# Nanobody substitutions against a Bacteroidales large polyvalent protein-associated domain-containing protein

The target was a large polyvalent protein-associated domain-containing protein from Bacteroidales.

Target sequence, possibly a single domain: MRINKEEIPRGDTPEEIKKRSDIIWSFYQEWKTENPNQRVYNHRLKDYINVRKISIDETARHASKKYLSTLAVLQLDAILACAKLIKTGKTEKRANQQEFKAMLVMLYECPGIGTVKLLVGIRHKTLLKVQYCITALEVE

Starting nanobody, numbered sequentially rather than by an antibody scheme: EVQLVESGGGQVETGGSLRLSCQASGSISSIEFMAWFRQRPGKEREFVATIGIKGGIATYGSSVKGRFTISRDNAKSTVYLQMNSLKPEDTAVYYCYASLLRGPSWGQGTQVTVSS

All structures and outcomes here were computed, with each effect judged by comparing the scores of predicted interfaces, and nothing was measured.

## Step 1: G55D

Gly55, in the nanobody's CDR2, had no consistent contact with the target. With aspartate there, the design was superior by the score and became the running best. Asp55 only grazed the target's Tyr41, so the contacts explained little, though replacing a flexible glycine may have steadied the loop.

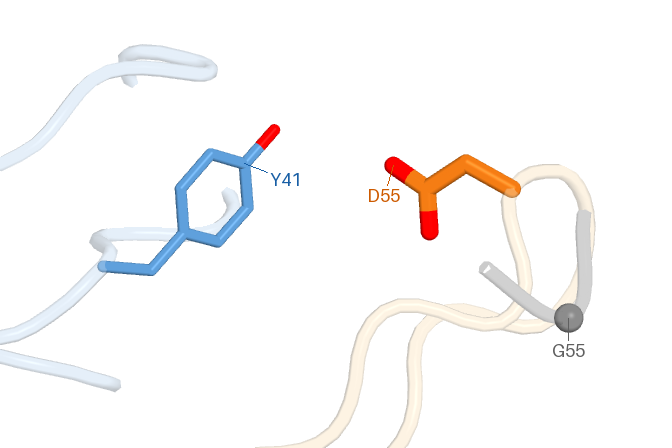
G55D near target Tyr41, with the old binder laid onto the new pose, the old residue in gray, the new one in orange and the target's in blue. Throughout, dashed lines are the polar contacts of just the one model drawn; some don't hold up in repeat predictions, and the text doesn't count them.

## Step 2: G52D

Another CDR2 glycine, Gly52, lay in faint contact with the target's His43. This aspartate proved far inferior by the score and was dropped. Asp52 rested against His43 and formed a salt bridge with target Lys46. The new ion pair presumably could not repay the cost of fitting a charged side chain where there had been none.

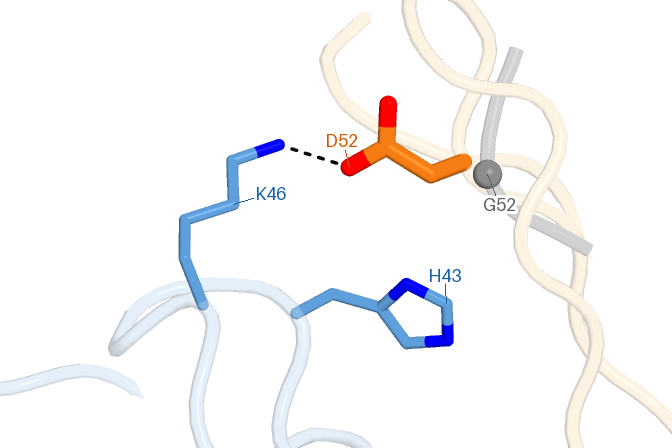
G52D with target His43 and Lys46.

## Step 3: G52P

Proline was next to replace Gly52 at the edge of target His43. By the score it was far inferior to the running best. The complex could not be modelled with confidence, so there were no contacts to interpret, but the proline ring may have ruled out a backbone shape that CDR2 needed.

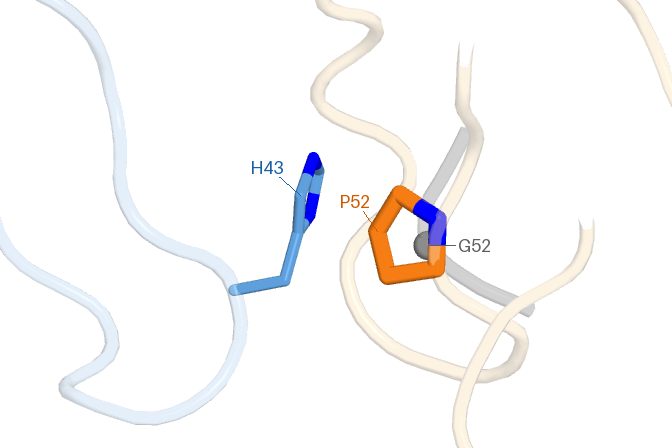
G52P with target His43.

## Step 4: D55I

Asp55, which brushed target Tyr41, was exchanged for a hydrophobic isoleucine. The result was far inferior by the score, and aspartate stayed. Ile55 did pack against Tyr41, but the nanobody shifted on the target, suggesting that the closer contact came at the expense of the overall fit.

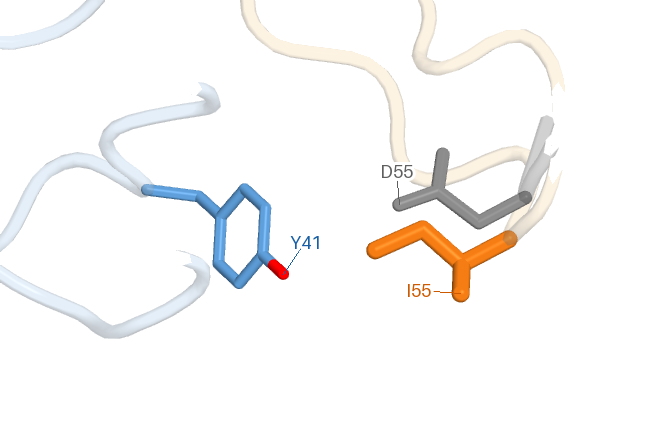
D55I with target Tyr41.

## Step 5: D55S

The same lightly engaged Asp55 was shortened to a neutral serine. The score placed this variant far below the running best. Ser55 made no lasting contact, the pose moved, and Glu32 in CDR1 stopped packing against target Arg44. Polarity alone seemed insufficient at position 55, where the carboxylate may have helped to orient the binder.

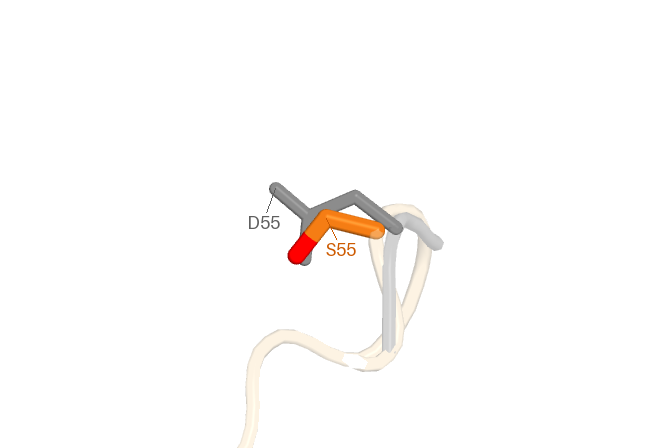
D55S, with the old binder laid onto the new pose and no target residue close enough to be drawn.

## Step 6: I57A

Ile57 in CDR2 lay against target Tyr41 and was trimmed to alanine. That was inferior by the score, so isoleucine was retained. Ala57 still reached Tyr41, but a methyl group probably covered less of the aromatic ring. The packing of binder Glu32 against target Arg44 was also lost.

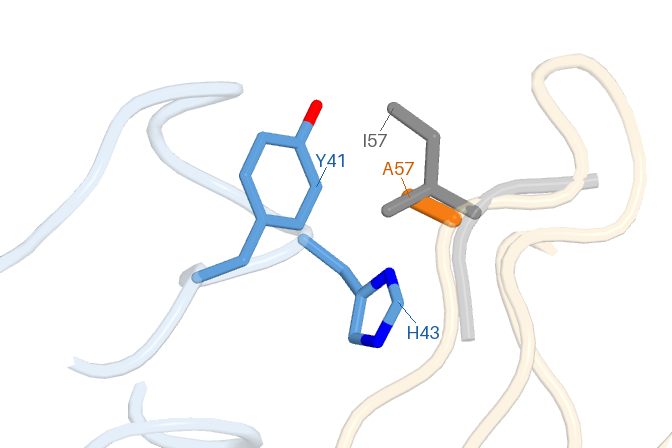
I57A with target Tyr41 and His43.

## Step 7: G52S

Gly52, just within reach of target His43, was replaced by serine. The variant came out inferior by the score and was set aside. Ser52 touched His43 as lightly as glycine had, leaving no explanation in the contacts. Serine was the smallest and least damaging of the three replacements, consistent with a need for glycine's size or backbone freedom.

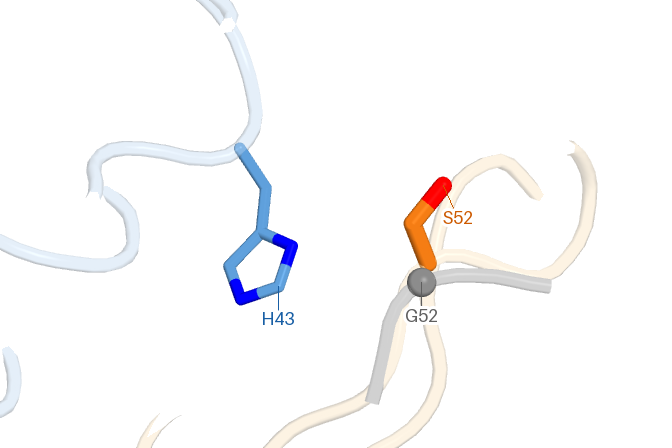
G52S with target His43.

## Step 8: L100Y

In CDR3, Leu100 made glancing contact with target Arg44 and was changed to tyrosine. The score was essentially unchanged, and the running best kept leucine. Tyr100 had a backbone hydrogen bond with Arg44, but the larger ring apparently found nothing useful to add.

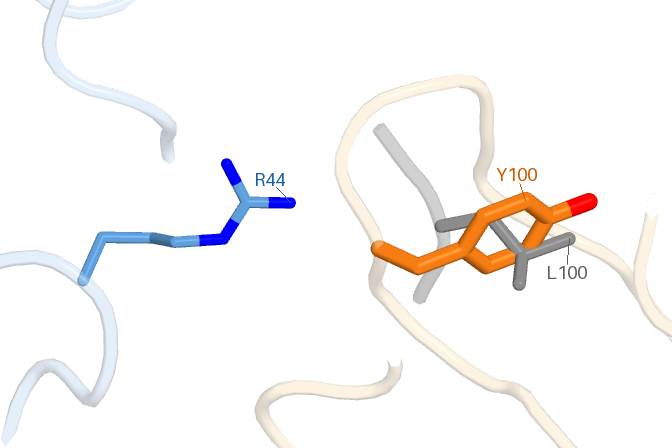
L100Y with target Arg44.

## Step 9: L101Y

The neighbouring Leu101, which had a backbone hydrogen bond with target Lys84, was also tried as tyrosine. The two designs were about level by the score, and the substitution was not kept. Tyr101 lacked that bond and merely skimmed the target's Arg44 and Lys84, which suggested that the bond contributed little.

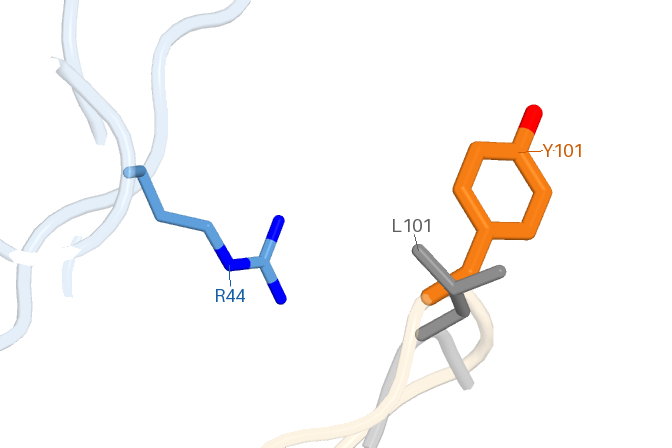
L101Y with target Arg44.

## Step 10: P104F

Phenylalanine replaced Pro104, a CDR3 residue then without a stable target contact. Neither superior nor inferior by the score, the variant was not carried forward. Phe104 packed against target Glu109, and binder Leu100 and Gly103 gained backbone hydrogen bonds with target Lys84. Meanwhile, target Arg44 lost its packing with binder Glu32 and its hydrogen bond with binder Ser99. These gains and losses plausibly cancelled.

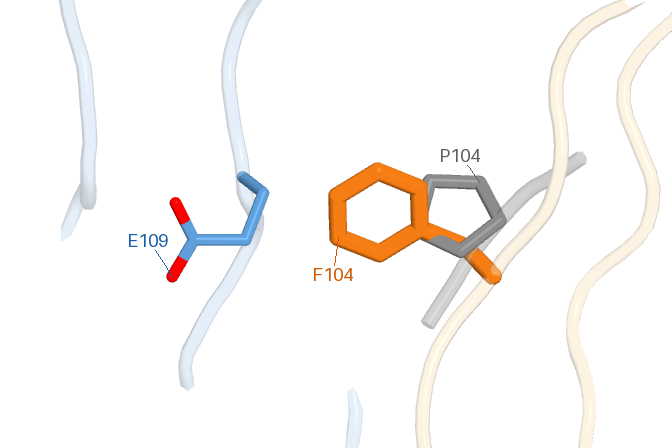
P104F with target Glu109.

## Step 11: T50S

Thr50 in CDR2 both packed against and hydrogen-bonded to target His43, and the substitution removed just its methyl group. Serine was superior by the score and joined Asp55 in the running best. Ser50 preserved both interactions, while the binder's framework residue Phe47 gained contact with target Cys82. Losing the methyl may have let the surfaces settle closer while leaving the hydroxyl available.

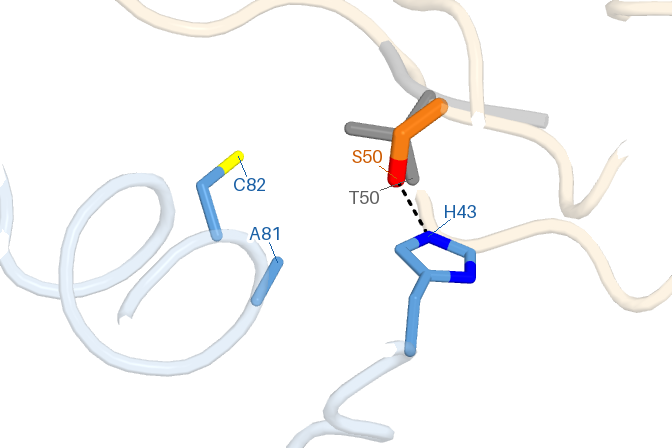
T50S with target His43, Ala81 and Cys82.

## Step 12: F33W

Phe33 in CDR1 sat against the target's His43 and Cys82. Enlarging it to tryptophan gave a design inferior by the score, so phenylalanine remained. Trp33 kept both partners, and binder Thr59 gained packing with target Ala81. However, the binder's Glu32, Phe37 and Phe47 lost their packing with target Arg44, Ala78 and Cys82, respectively. The bigger ring probably wedged nearby parts of the interface apart.

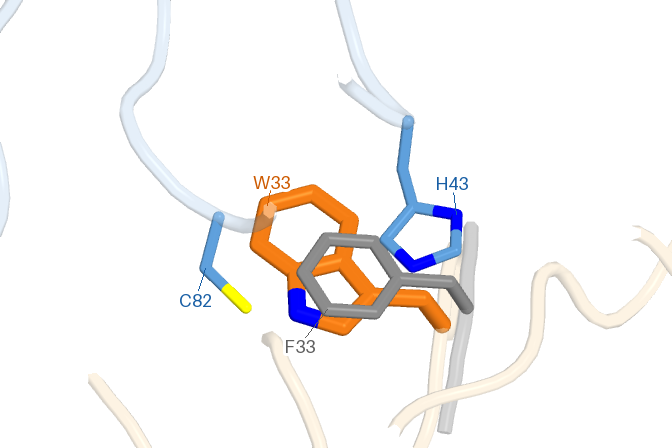
F33W with target His43 and Cys82.

## Step 13: S50D

Aspartate took the place of Ser50, the hydrogen-bonding partner of target His43. It was far inferior by the score and was discarded. No reliable pose emerged. One possible reason was the cost of burying a carboxylate near the target's Ala81 and Cys82.

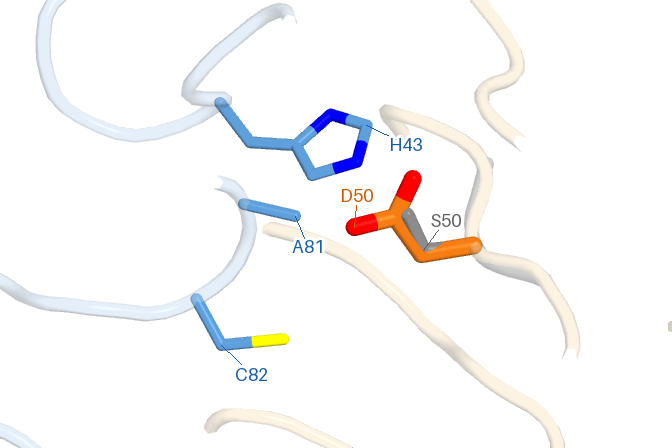
S50D laid onto the earlier design's pose, with target His43, Ala81 and Cys82.

## Step 14: S50Q

Ser50, nestled against target His43, was then lengthened to glutamine, which is polar but uncharged. The running best remained far superior by the score. The variant's placement was again uncertain, hinting that size could be a problem here even without charge.

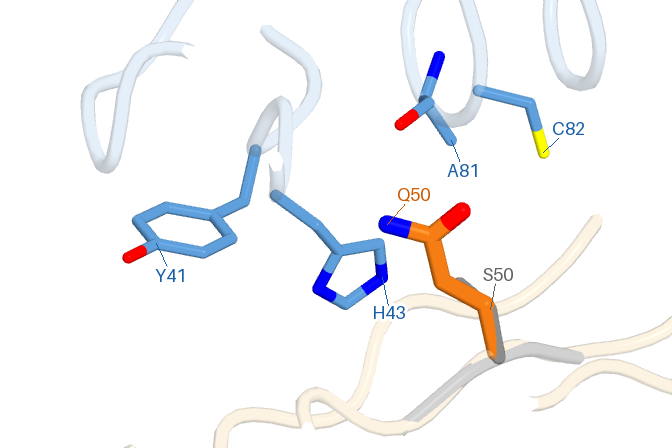
S50Q laid onto the earlier design's pose, with target Tyr41, His43, Ala81 and Cys82.

## Step 15: D55I

Isoleucine was tried at position 55 in the Ser50 background, where Asp55 now hydrogen-bonded to target Tyr41. Once more it was far inferior by the score and was rejected. This time the prediction gave no trustworthy pose. An isoleucine side chain cannot accept a hydrogen bond, but it had also fared badly before that bond appeared, so aspartate may have supported the loop's position as well.

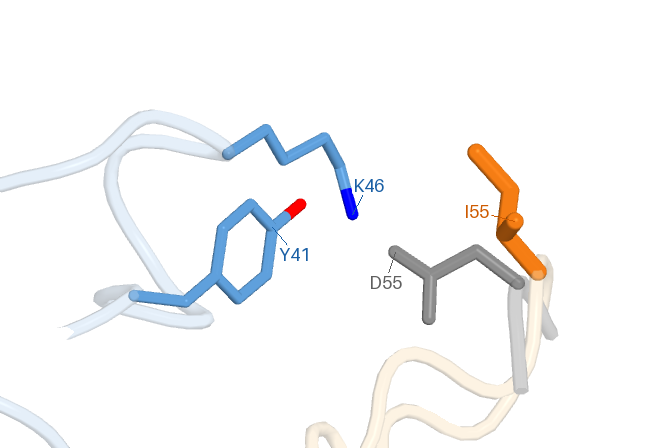
D55I laid onto the earlier design's pose, with target Tyr41 and Lys46.

## Step 16: T59V

Thr59 in CDR2 loosely bordered the target's Val40, Tyr41, His43 and Ala81. Valine, similar in shape but with a methyl in place of the hydroxyl, was superior by the score and entered the running best alongside Ser50 and Asp55. Val59 packed against Tyr41 and Ala81, whose ring and methyl group likely suited a nonpolar neighbour. The gain came despite the loss of the backbone hydrogen bond between binder Leu101 and target Lys84.

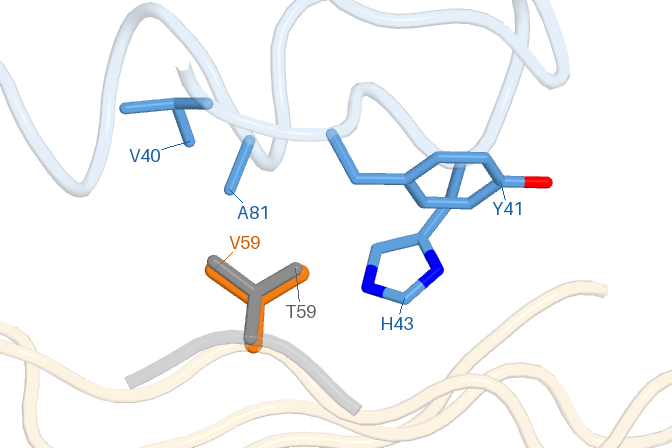
T59V with target Val40, Tyr41, His43 and Ala81.

## Step 17: S50T

With Val59 present, Ser50 was returned to the original threonine at its contact with target His43. The reversion was far inferior by the score, and serine stayed. Thr50 kept the packing and hydrogen bond with His43, and binder Ser99 regained a hydrogen bond to target Arg44. Yet binder Phe37 lost its packing with target Tyr108, as did binder Phe47 with target Cys82. This mirrored step 11 and supported the idea that the extra methyl held the framework away from the target.

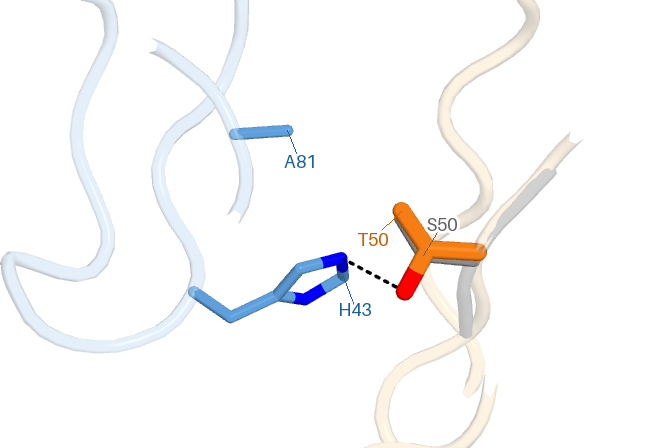
S50T with target His43 and Ala81.

## Step 18: S50L

Leucine replaced Ser50, putting a bulky hydrocarbon where serine had hydrogen-bonded to target His43. By the score, the variant was far inferior and was not adopted. Leu50 packed against the target's His43 and Ala81 but made no hydrogen bond. Binder Phe47 also lost its packing with target Cys82, and binder Asp55 its bond to target Tyr41. Crowding was a likely cause, as with every larger residue tried here.

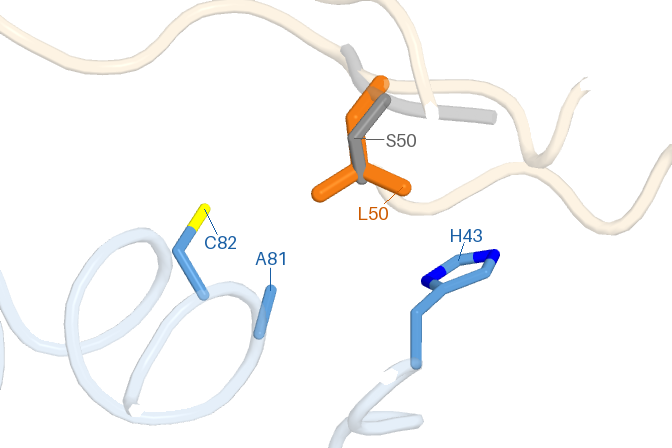
S50L with target His43, Ala81 and Cys82.

## The final design: T50S+G55D+T59V

The overall best carried three CDR2 substitutions, T50S+G55D+T59V. It was far superior to the starting nanobody by the score, and its interface was predicted with confidence.

Final sequence: EVQLVESGGGQVETGGSLRLSCQASGSISSIEFMAWFRQRPGKEREFVASIGIKDGIAVYGSSVKGRFTISRDNAKSTVYLQMNSLKPEDTAVYYCYASLLRGPSWGQGTQVTVSS

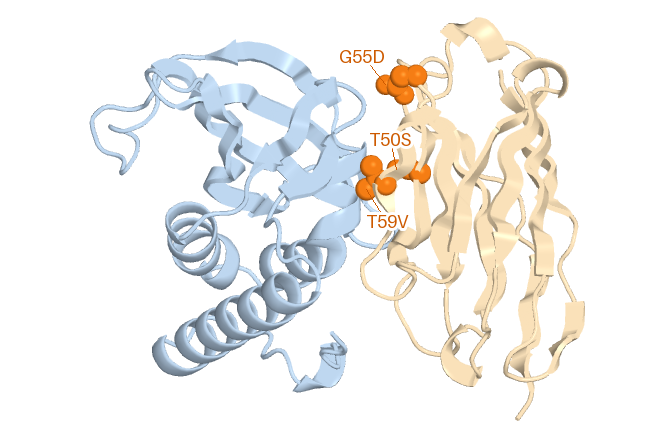
The final complex, with the target in pale blue, the binder in pale orange and the side chains of T50S+G55D+T59V as orange spheres.

## What this target wants from a binder

The predictions favored a close fit around the target's Tyr41, His43, Ala81 and Cys82. Facing His43, the binder did best with a small hydroxyl-bearing serine at 50, glycine at 52 and phenylalanine rather than tryptophan at 33. Around Tyr41, the preference was for a hydrogen-bonding aspartate at 55 and branched nonpolar side chains, isoleucine at 57 and valine at 59.

The framework supplied much of the remaining modelled interface, although it was never varied. Binder Phe37 lay against target Ala78 and Tyr108, binder Phe47 against target Asp77, Ala78 and Cys82, and binder Arg45 and Trp106 against target Pro111. The binder's Ser62 and Lys65 hydrogen-bonded to target Asn35, and its Glu44 and CDR1 Glu32 formed salt bridges with target Lys5 and Arg44, respectively.

The predictions disfavored extra bulk at binder positions 33, 50 and 52, isoleucine or serine at 55, and trimming Ile57. Aromatic residues at CDR3 positions 100, 101 and 104 brought no clear benefit. A new local contact was often not enough when packing elsewhere suffered, and the favored substitutions were modest ones that left the framework phenylalanines seated on the target.